An arginine on a strand of the target, a SET domain-containing protein from Thiolapillus brandeum, is the most distinctive residue of this site: the starting nanobody surrounds it with both acidic side chains and leucines.

Target sequence: MHMDCMNPIFLTRDLAYRLDVRQSGIHGRGVFARQDFQTGDYIGTYWGTKAREVTPYTLHVQNEDGTLFLIEGRNLLRYINHSDDPNAEFDGIHLIARRCIVAGEEITFDYSAGEGISFTH

Starting nanobody: EVKLVESGGGLVQPGGSLRLSCAASGSIFSLYLMGWYRQTPGKQRDLVADILSNGLAEYGDSVKGRFTISRDNTKNTVYLQMNSLKPEDTAVYYCYGMLSDSGPYWGQGTQVTVSS

Backbone model:
């Protein structure tokens, strides 16, 4: 999914209508759906500042030319947890449902999938 | 511009207590994340505790069970109750916060010294 034609949802106050941060059964805080998402649905956009070093809240983003840069997450998506069997994936900085997600379900991503979040070192 | 001002640092004996406060000014909106980092010379800042505007708190492992973070959203103020202090807790404590659309913001730091 290409986000060039969509209005990204990246501010925490806007994300909070569709997402919630709660205590996770996986690790620490986690991001939870407030609504259903269908496979391929846009969930939200990872927003932050360019980082020089890896932290627990750093997203690794791959440029078109294959080079990587780092974003230190500043919105609710910084709390998304890793799973080996995730229900979401990043397309660049945009989080997309990988399968159907029901309201109340924790949203997860596989950090080893090339465009991942560095949770803990 | 958001400014964070810490207070409550000082010298305390081992086993004692201190309460740190940090007030944010320059925004009418609550910070969605407020918290504390600490730093000793030559080391990186370490998370002590932080708290979301919904009240969900997290703590660094070394302070869990001894420190309690809380906040007053109407005053844009975060508090850190530090009990059972140890010499290892000696550091400069920095307030930290984020708005939904800007940040991070850092305070100037307040010294906490735990010594006989």
């Amino acid at each position: 999914m290409h986000m060039d034609c969509m209005n990204p949802i990246f501010l925490t106050r806007d994300l909070a209508y569709r997402l919630d941060v709660r205590q996770s059964g996986i690790h620490g805080r986690g991001v939870f759906a407030r609504q259903d998402f269908q496979t391929g649905d846009y969930i939200g956009t990872y927003w932050g500042t360019k980082a020089r070093e890896v932290t627990p809240y750093t997203l690794h983003v791959q440029n078109e030319d294959g080079t990587l840069f780092l974003i230190e997450g500043r919105n609710l998506l910084r709390y998304i947890n890793h799973s080996d069997d995730p229900n979401a994936e990043f397309d660049g900085i945009h989080l997309i449902a990988r399968r159907c997600i029901v309201a109340g379900e924790e949203i997860t991503f596989d950090y080893s999938a090339g465009e991942g979040i560095s949770f803990t070192h | 511009e958001v400014k964070l001002v810490e207070s409550g640092g000082g010298l305390v004996q081992p086993g004692g207590s201190l309460r740190l406060s940090c007030a944010a000014s320059g925004s009418i909106f609550s910070l969605y994340l407020m918290g504390w980092y600490r730093q000793t010379p030559g080391k990186q800042r370490d998370l002590v505790a932080d708290i979301l505007s919904n009240g969900l708190a997290e703590y660094g492992d070394s302070v869990k069970g001894r420190f309690t973070i809380s906040r007053d959203n109407t005053k844009n103020t975060v508090y850190l109750q530090m009990n059972s202090l140890k010499p290892e807790d000696t550091a400069v404590y920095y307030c930290y916060g984020m708005l939904s659309d800007s940040g991070p913001y850092w305070g100037q730091g307040t010294q906490v010294t735990v010594s006989s």

Residues are numbered sequentially along each chain, with no antibody scheme. All structures are modelled and every verdict on binding is a prediction drawn from them, so nothing here is measured.

That arginine is target R29, and the binder's CDR2 covers it along with nearby V21 and Y79. CDR1 and CDR3 reach target T12 and R13, in a helix, and R74, in a loop. Each mutant is made from the best design so far, initially the starting nanobody, and compared with it.

The first mutant combines Y32S in CDR1 with L52M in CDR2. Binder Y32 rests on target T12 and hydrogen-bonds to the R74 backbone, while binder L52 lies against target V21, R29 and Y79. The mutant ranks far worse and is dropped. It has no reliable pose, so new contacts are unknown. Losing the ring, or placing a more flexible chain on a largely nonpolar patch, could each loosen the fit.

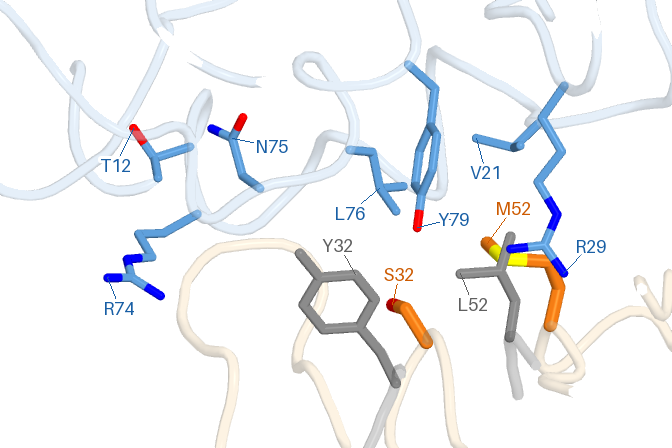
L52M and Y32S, with old side chains in gray, new ones in orange, and target residues, including T12, V21, R29 and Y79, in blue. In every panel, a dashed line is a polar contact in that particular model; the text counts only contacts that most of the models share.

L52E puts an acid where binder L52 meets target V21, R29 and Y79, and P104Q replaces the CDR3 proline that leans on target R74. The pair is predicted to impair binding severely, and no trustworthy pose emerges. Despite the nearby arginine, a carboxylate may pay too much to shed its water beside valine and tyrosine, though the lost proline could also matter.

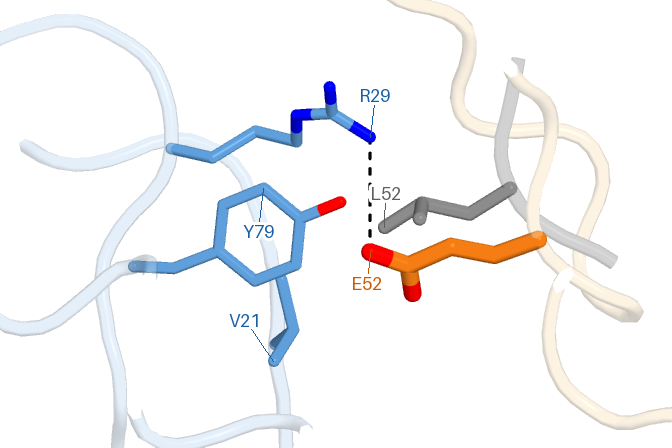
L52E beside target V21, R29 and Y79.

In CDR3, S100I and S102W enlarge two serines. Binder S100 touches target T12 and R13, whereas S102 has no lasting partner. The modelled interface deteriorates sharply, leaving the binder's placement uncertain. The loop may lack room for this much nonpolar bulk.

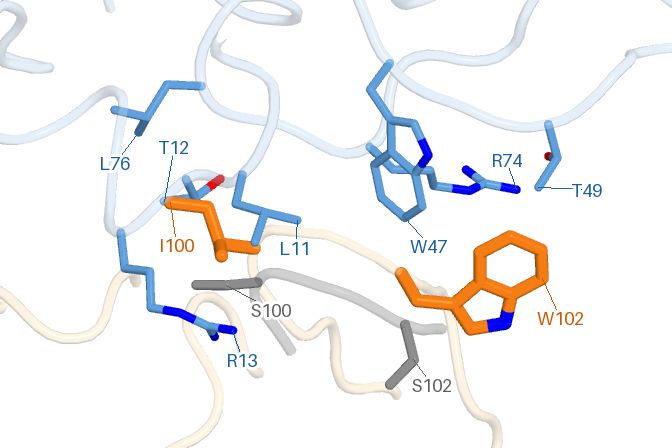
S100I and S102W laid onto the earlier design's pose, near target T12, R13 and W47.

L52K comes with S102A. The leucine contacts target V21, R29 and Y79, and the serine makes no consistent contact. This mutant is expected to reduce affinity greatly and cannot be placed with confidence. A lysine would bring positive charge next to target R29, making it the likelier cause, although the edits are not separated.

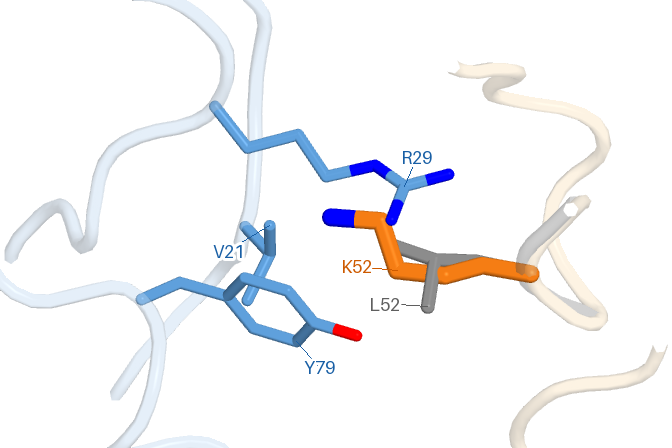
L52K laid onto the earlier design's pose, with target V21, R29 and Y79.

L56Y and A57R alter neighbours in CDR2. Binder L56 lies across target V21, R22, Q23 and R29, with a backbone hydrogen bond to R29, which A57 only grazes. The combination is predicted to be strongly deleterious, so the starting design stays. No dependable pose shows why, but tyrosine may be too large for the leucine's place, and the added arginine may repel target R29.

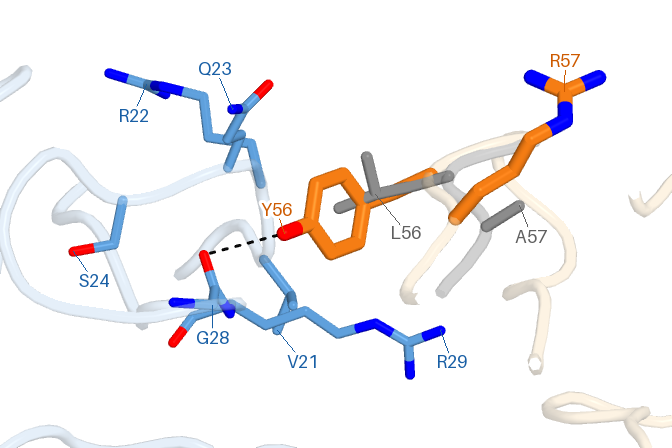
L56Y and A57R near target V21, R22, Q23 and R29.

Y32F removes the hydroxyl from the binder tyrosine that touches target T12 and hydrogen-bonds to the R74 backbone. G103P accompanies it, at a CDR3 position with no steady contact. The mutant ranks better and becomes the best design so far, carrying both edits forward.

Binder F32 gives up the hydrogen bond but nestles against target T12, R74, N75 and Y79. Binder F29 now reaches target R13, and S100 gains a hydrogen bond to the T12 backbone and contact with N75. The less polar ring plausibly settles more fully into this surface. P103 still has no regular partner but may stiffen CDR3, so neither edit alone can take the credit.

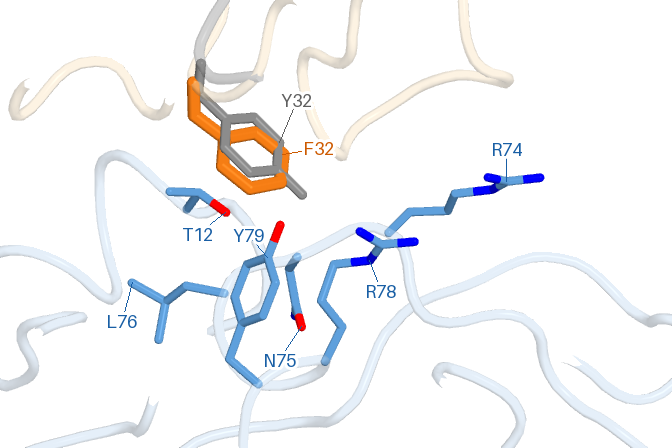
Y32F among target T12, R74, N75 and Y79.

F29Y adds a hydroxyl to the CDR1 ring resting on target R13, and L56T shortens the side chain covering target V21, R22 and R29. Predicted binding is heavily impaired, and the edits are discarded. With the pose unresolved, one possible reason is that threonine offers too little nonpolar surface to cover the target's strands.

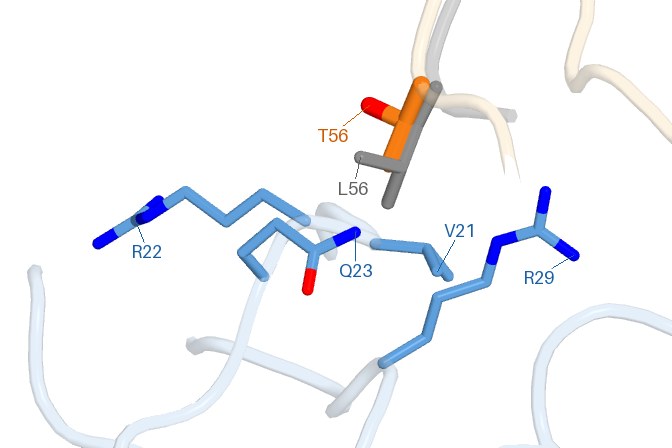
L56T beside target V21, R22, Q23 and R29.

F32Q and M98E make two binder positions polar. F32 contacts target T12, R74, N75 and Y79, and M98 in CDR3 lies along target R74 and R78. The mutant ranks worse and is not kept.

E98 forms salt bridges with both arginines, and binder D101 gains hydrogen bonds to target T12. However, Q32 retains only T12, binder F29 leaves R13, and S100 loses its hold on T12 and N75. The new polar pairings apparently fail to repay the lost packing, perhaps because water competes well for surface charges.

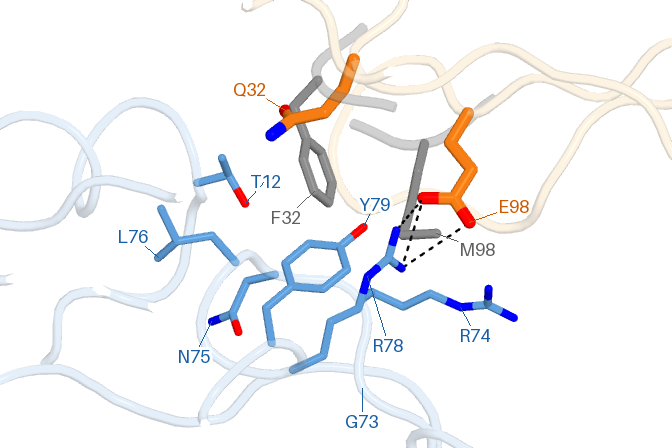
F32Q and M98E with target T12, R74, N75, R78 and Y79.

F29V shrinks the binder residue on target R13, while S100Y enlarges the serine that bonds to the target's T12 backbone and touches N75. A large drop in affinity is expected, and the model settles on no clear pose. As with the earlier isoleucine, a bulky residue at position 100 may crowd the target, although the lost ring at 29 could contribute.

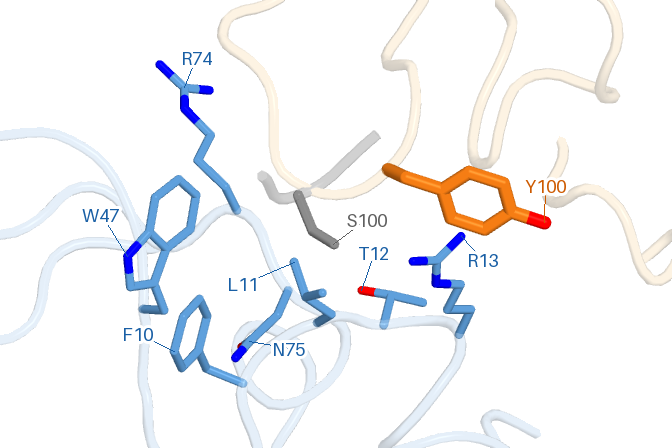
S100Y near target L11, T12, R13 and N75.

L52I and P104I install isoleucine at two contacts: binder L52 on target V21, R29 and Y79, and P104 on target R74. The modelled interface deteriorates greatly, with no credible pose to inspect. Isoleucine keeps leucine's hydrophobicity but branches nearer the backbone, so shape may matter at 52. Alternatively, CDR3 may depend on the proline's rigidity.

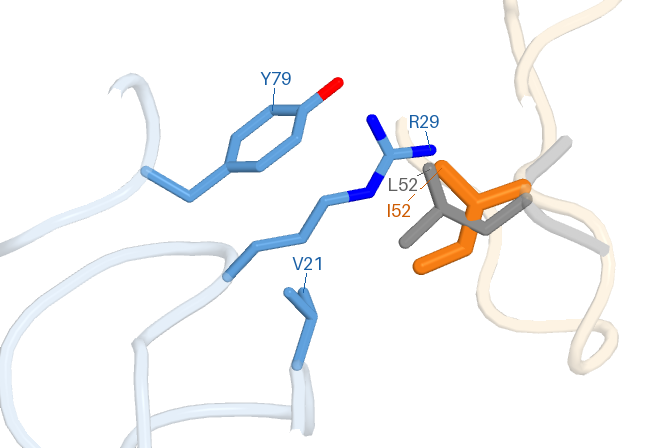
L52I against target V21, R29 and Y79.

D50Q and L56D move a negative charge along CDR2. Binder D50 has a salt bridge and a backbone hydrogen bond with target R29, and L56 covers target V21, R22 and R29. This mutant ranks far below the best design so far, and its contacts cannot be assigned. Glutamine cannot keep the salt bridge, and aspartate is probably a poor substitute for leucine's nonpolar cover.

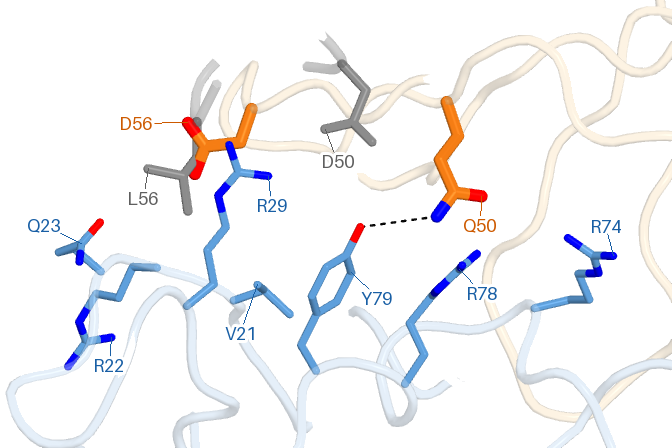
L56D and D50Q around target V21, R22, R29 and Y79.

M98F and S100D both fall in CDR3. The methionine lies on target R74 and R78, and the serine bonds to the target's T12 backbone and touches N75. Together they are predicted to improve binding, and both are carried forward in the new best design so far.

F98 keeps the same arginines as partners. D100 hydrogen-bonds to both the backbone and side chain of target T12 and contacts L11, while binder F32 loses R74 and D101 loses L11. An aromatic face suits the flat charged ends of arginines, and a short carboxylate is a good acceptor near the start of a helix. Either could explain the gain.

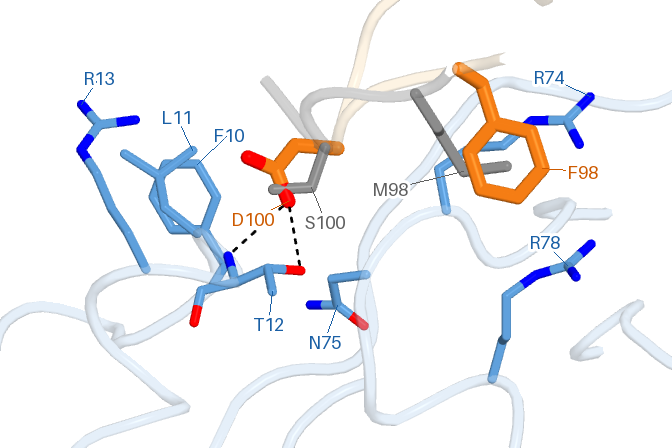
S100D and M98F with target L11, T12, R74 and R78.

F32I and F98Y change two binder phenylalanines, the first now against target T12, N75, L76 and Y79, the second against R74 and R78. The result is predicted to be highly deleterious and lacks a convincing pose. Isoleucine may not fill the flat space that the ring at 32 occupies, or the hydroxyl at 98 may be hard to accommodate.

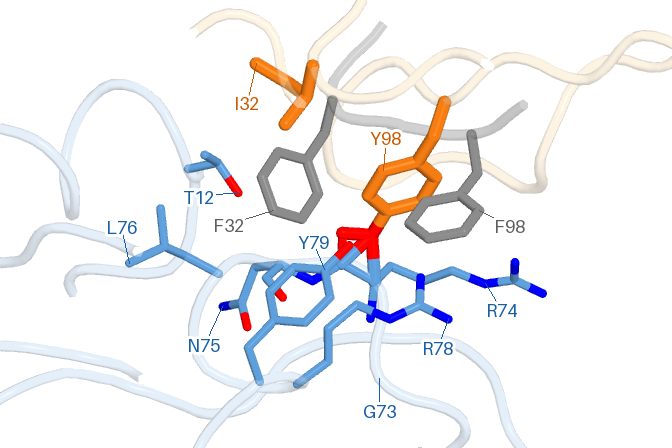
F32I and F98Y near target T12, R74, N75, R78 and Y79.

L99W and D100W place adjacent tryptophans in CDR3. Binder L99 only brushes target R74, while D100 touches target L11 and hydrogen-bonds to T12. The mutant ranks much worse, and its position on the target is unclear. Tryptophan cannot reproduce the carboxylate's bonds, and the result again fits limited room at 100.

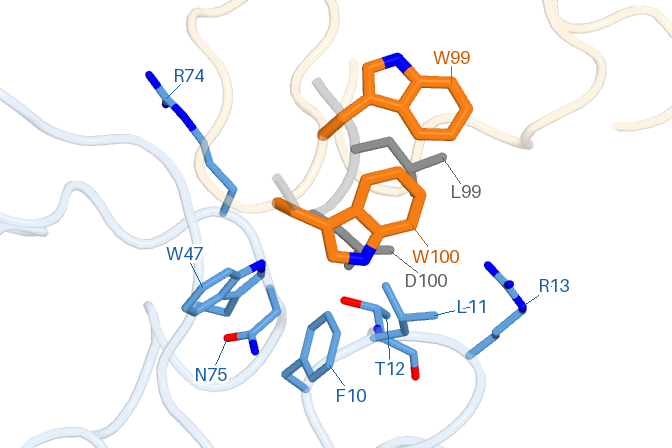
D100W and L99W laid onto the earlier design's pose, near target L11, T12 and R74.

F29P removes the binder ring on target R13, and D101E lengthens the CDR3 acid that now touches target W47. The pair is predicted to be roughly neutral, so the best design so far stands. P29 has no stable contact, while E101 hydrogen-bonds to W47. Either the R13 contact is worth little, or the new bond offsets its loss.

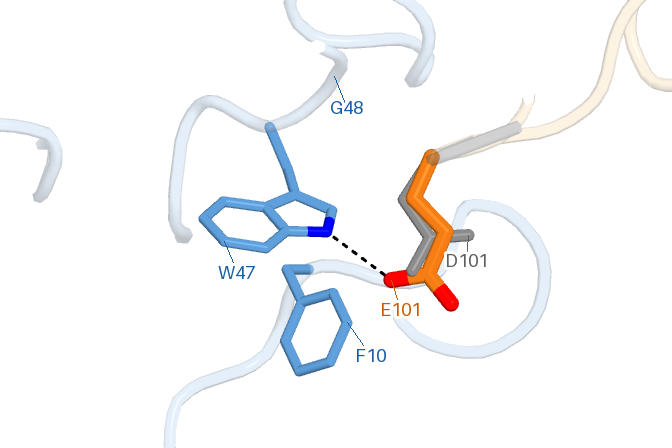
D101E beside target F10, W47 and G48.

F29L and L33I are nonpolar swaps in CDR1. Binder F29 rests on target R13, and L33 is in marginal contact with target R29, R78 and Y79. Affinity is expected to fall steeply. L29 scarcely reaches R13, I33 skims R78 and Y79, and binder F98 loses R78, though D101 regains L11. Branching at 33 might disturb the packing around F98, but these modest shifts do not fully explain so large a decline.

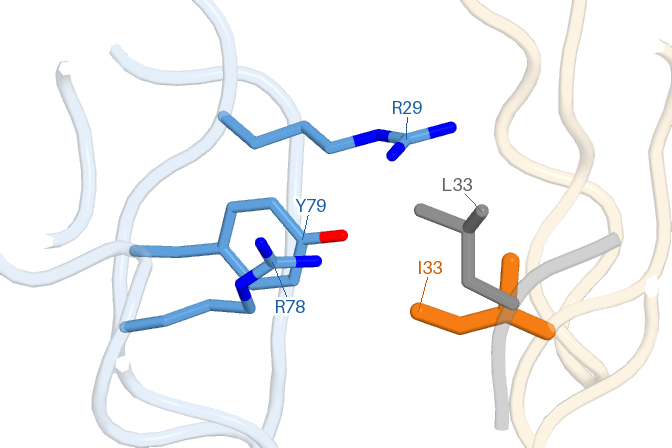
L33I near target R29, R78 and Y79.

F29S replaces the ring on target R13, and D100S restores serine where the aspartate touches target L11 and bonds to the backbone and side chain of T12. The modelled interface deteriorates severely. S29 hardly touches R13, and S100 keeps L11 and the backbone bond but loses the bond to the T12 side chain. Since the ring at 29 is dispensable in the proline mutant, the aspartate looks important, although D101E clouds that comparison.

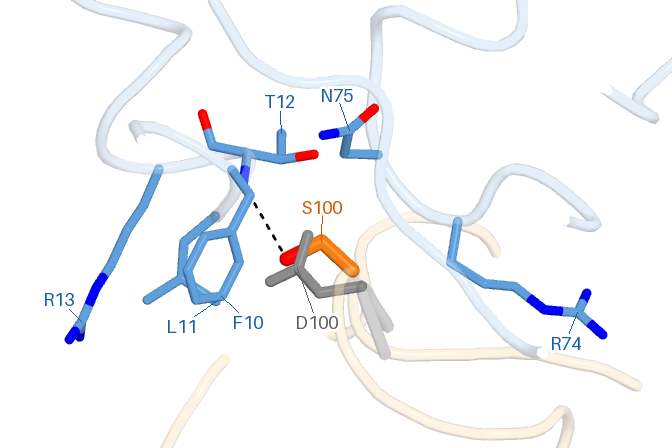
D100S with target L11, T12 and R13.

F32D puts an acid in place of the ring on target T12, N75, L76 and Y79, and L33P replaces the leucine that lightly touches target R29, R78 and Y79. The edits are predicted to impair binding greatly. The binder adopts a different pose, with D32 just grazing target A16 and L76, and P33 against N75. Charge on the ring's patch and a proline constraint on CDR1 could each undo the earlier fit.

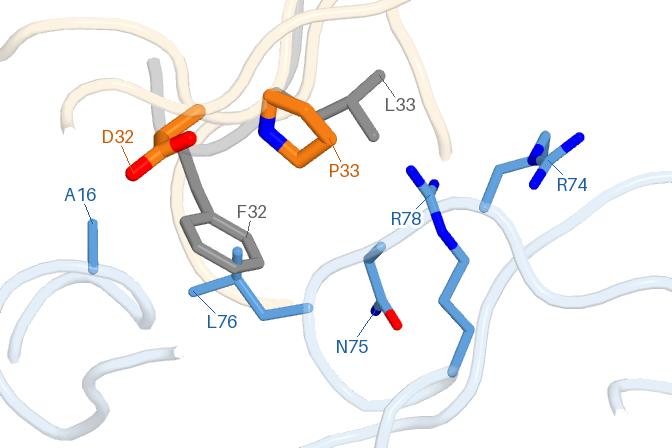
F32D and L33P, with the old binder laid onto the new pose, near target A16, N75 and L76.

L56I shifts the branch point of the residue covering target V21, R22 and R29, and F98Y adds a hydroxyl to the ring on target R74 and R78. The mutant ranks far worse, gives no reliable pose and is set aside. Both mutants containing Y98 fare badly, but so does every mutant that replaces L56, so either edit may be responsible.

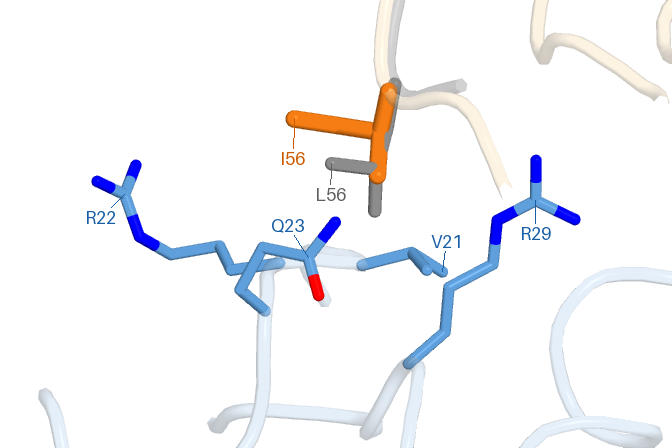
L56I beside target V21, R22, Q23 and R29.

The overall best design carries Y32F, M98F, S100D and G103P. It ranks far better than the starting nanobody, and its interface is predicted with moderate confidence.

Final sequence: EVKLVESGGGLVQPGGSLRLSCAASGSIFSLFLMGWYRQTPGKQRDLVADILSNGLAEYGDSVKGRFTISRDNTKNTVYLQMNSLKPEDTAVYYCYGFLDDSPPYWGQGTQVTVSS

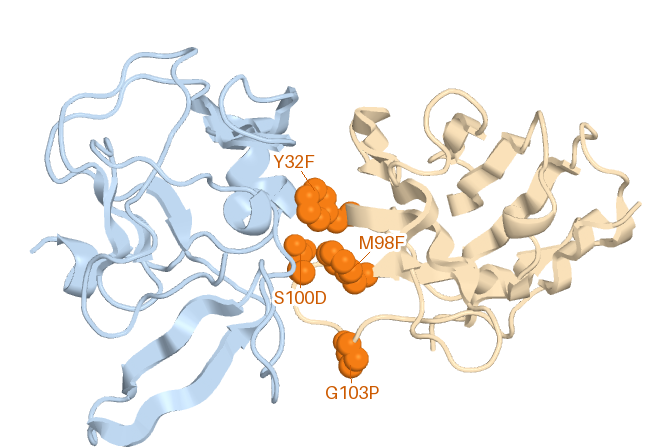
The whole final complex, with the target in pale blue, the binder in pale orange and the side chains that differ from the start as orange spheres.

The predictions favor a binder whose CDR2 meets target R29 with both charge and nonpolar cover. Binder D50 and E58 supply the salt bridges, L52 and L56 lie over target V21 and R29, and N54 hydrogen-bonds to the V21 backbone. N54 and E58 are never edited, so their role rests on modelled contacts alone.

Across the rest of the site, they favor phenylalanine at binder position 32, against target T12, N75, L76 and Y79, and at 98, against R74 and R78. Position 100 appears to want a short hydrogen-bond acceptor for target T12, preferably aspartate, and prolines at 103 and 104 may help hold CDR3 in shape. Positions 29 and 101 show some latitude, at least for proline paired with glutamate.

The predictions disfavor replacing either CDR2 leucine, even with isoleucine, as well as removing the ring at 32, adding bulk at 100, putting tyrosine at 98, or bringing positive charge toward target R29. Trading packing for salt bridges also ranks worse here. Because every mutant pairs two edits, each of these single-position preferences remains an inference.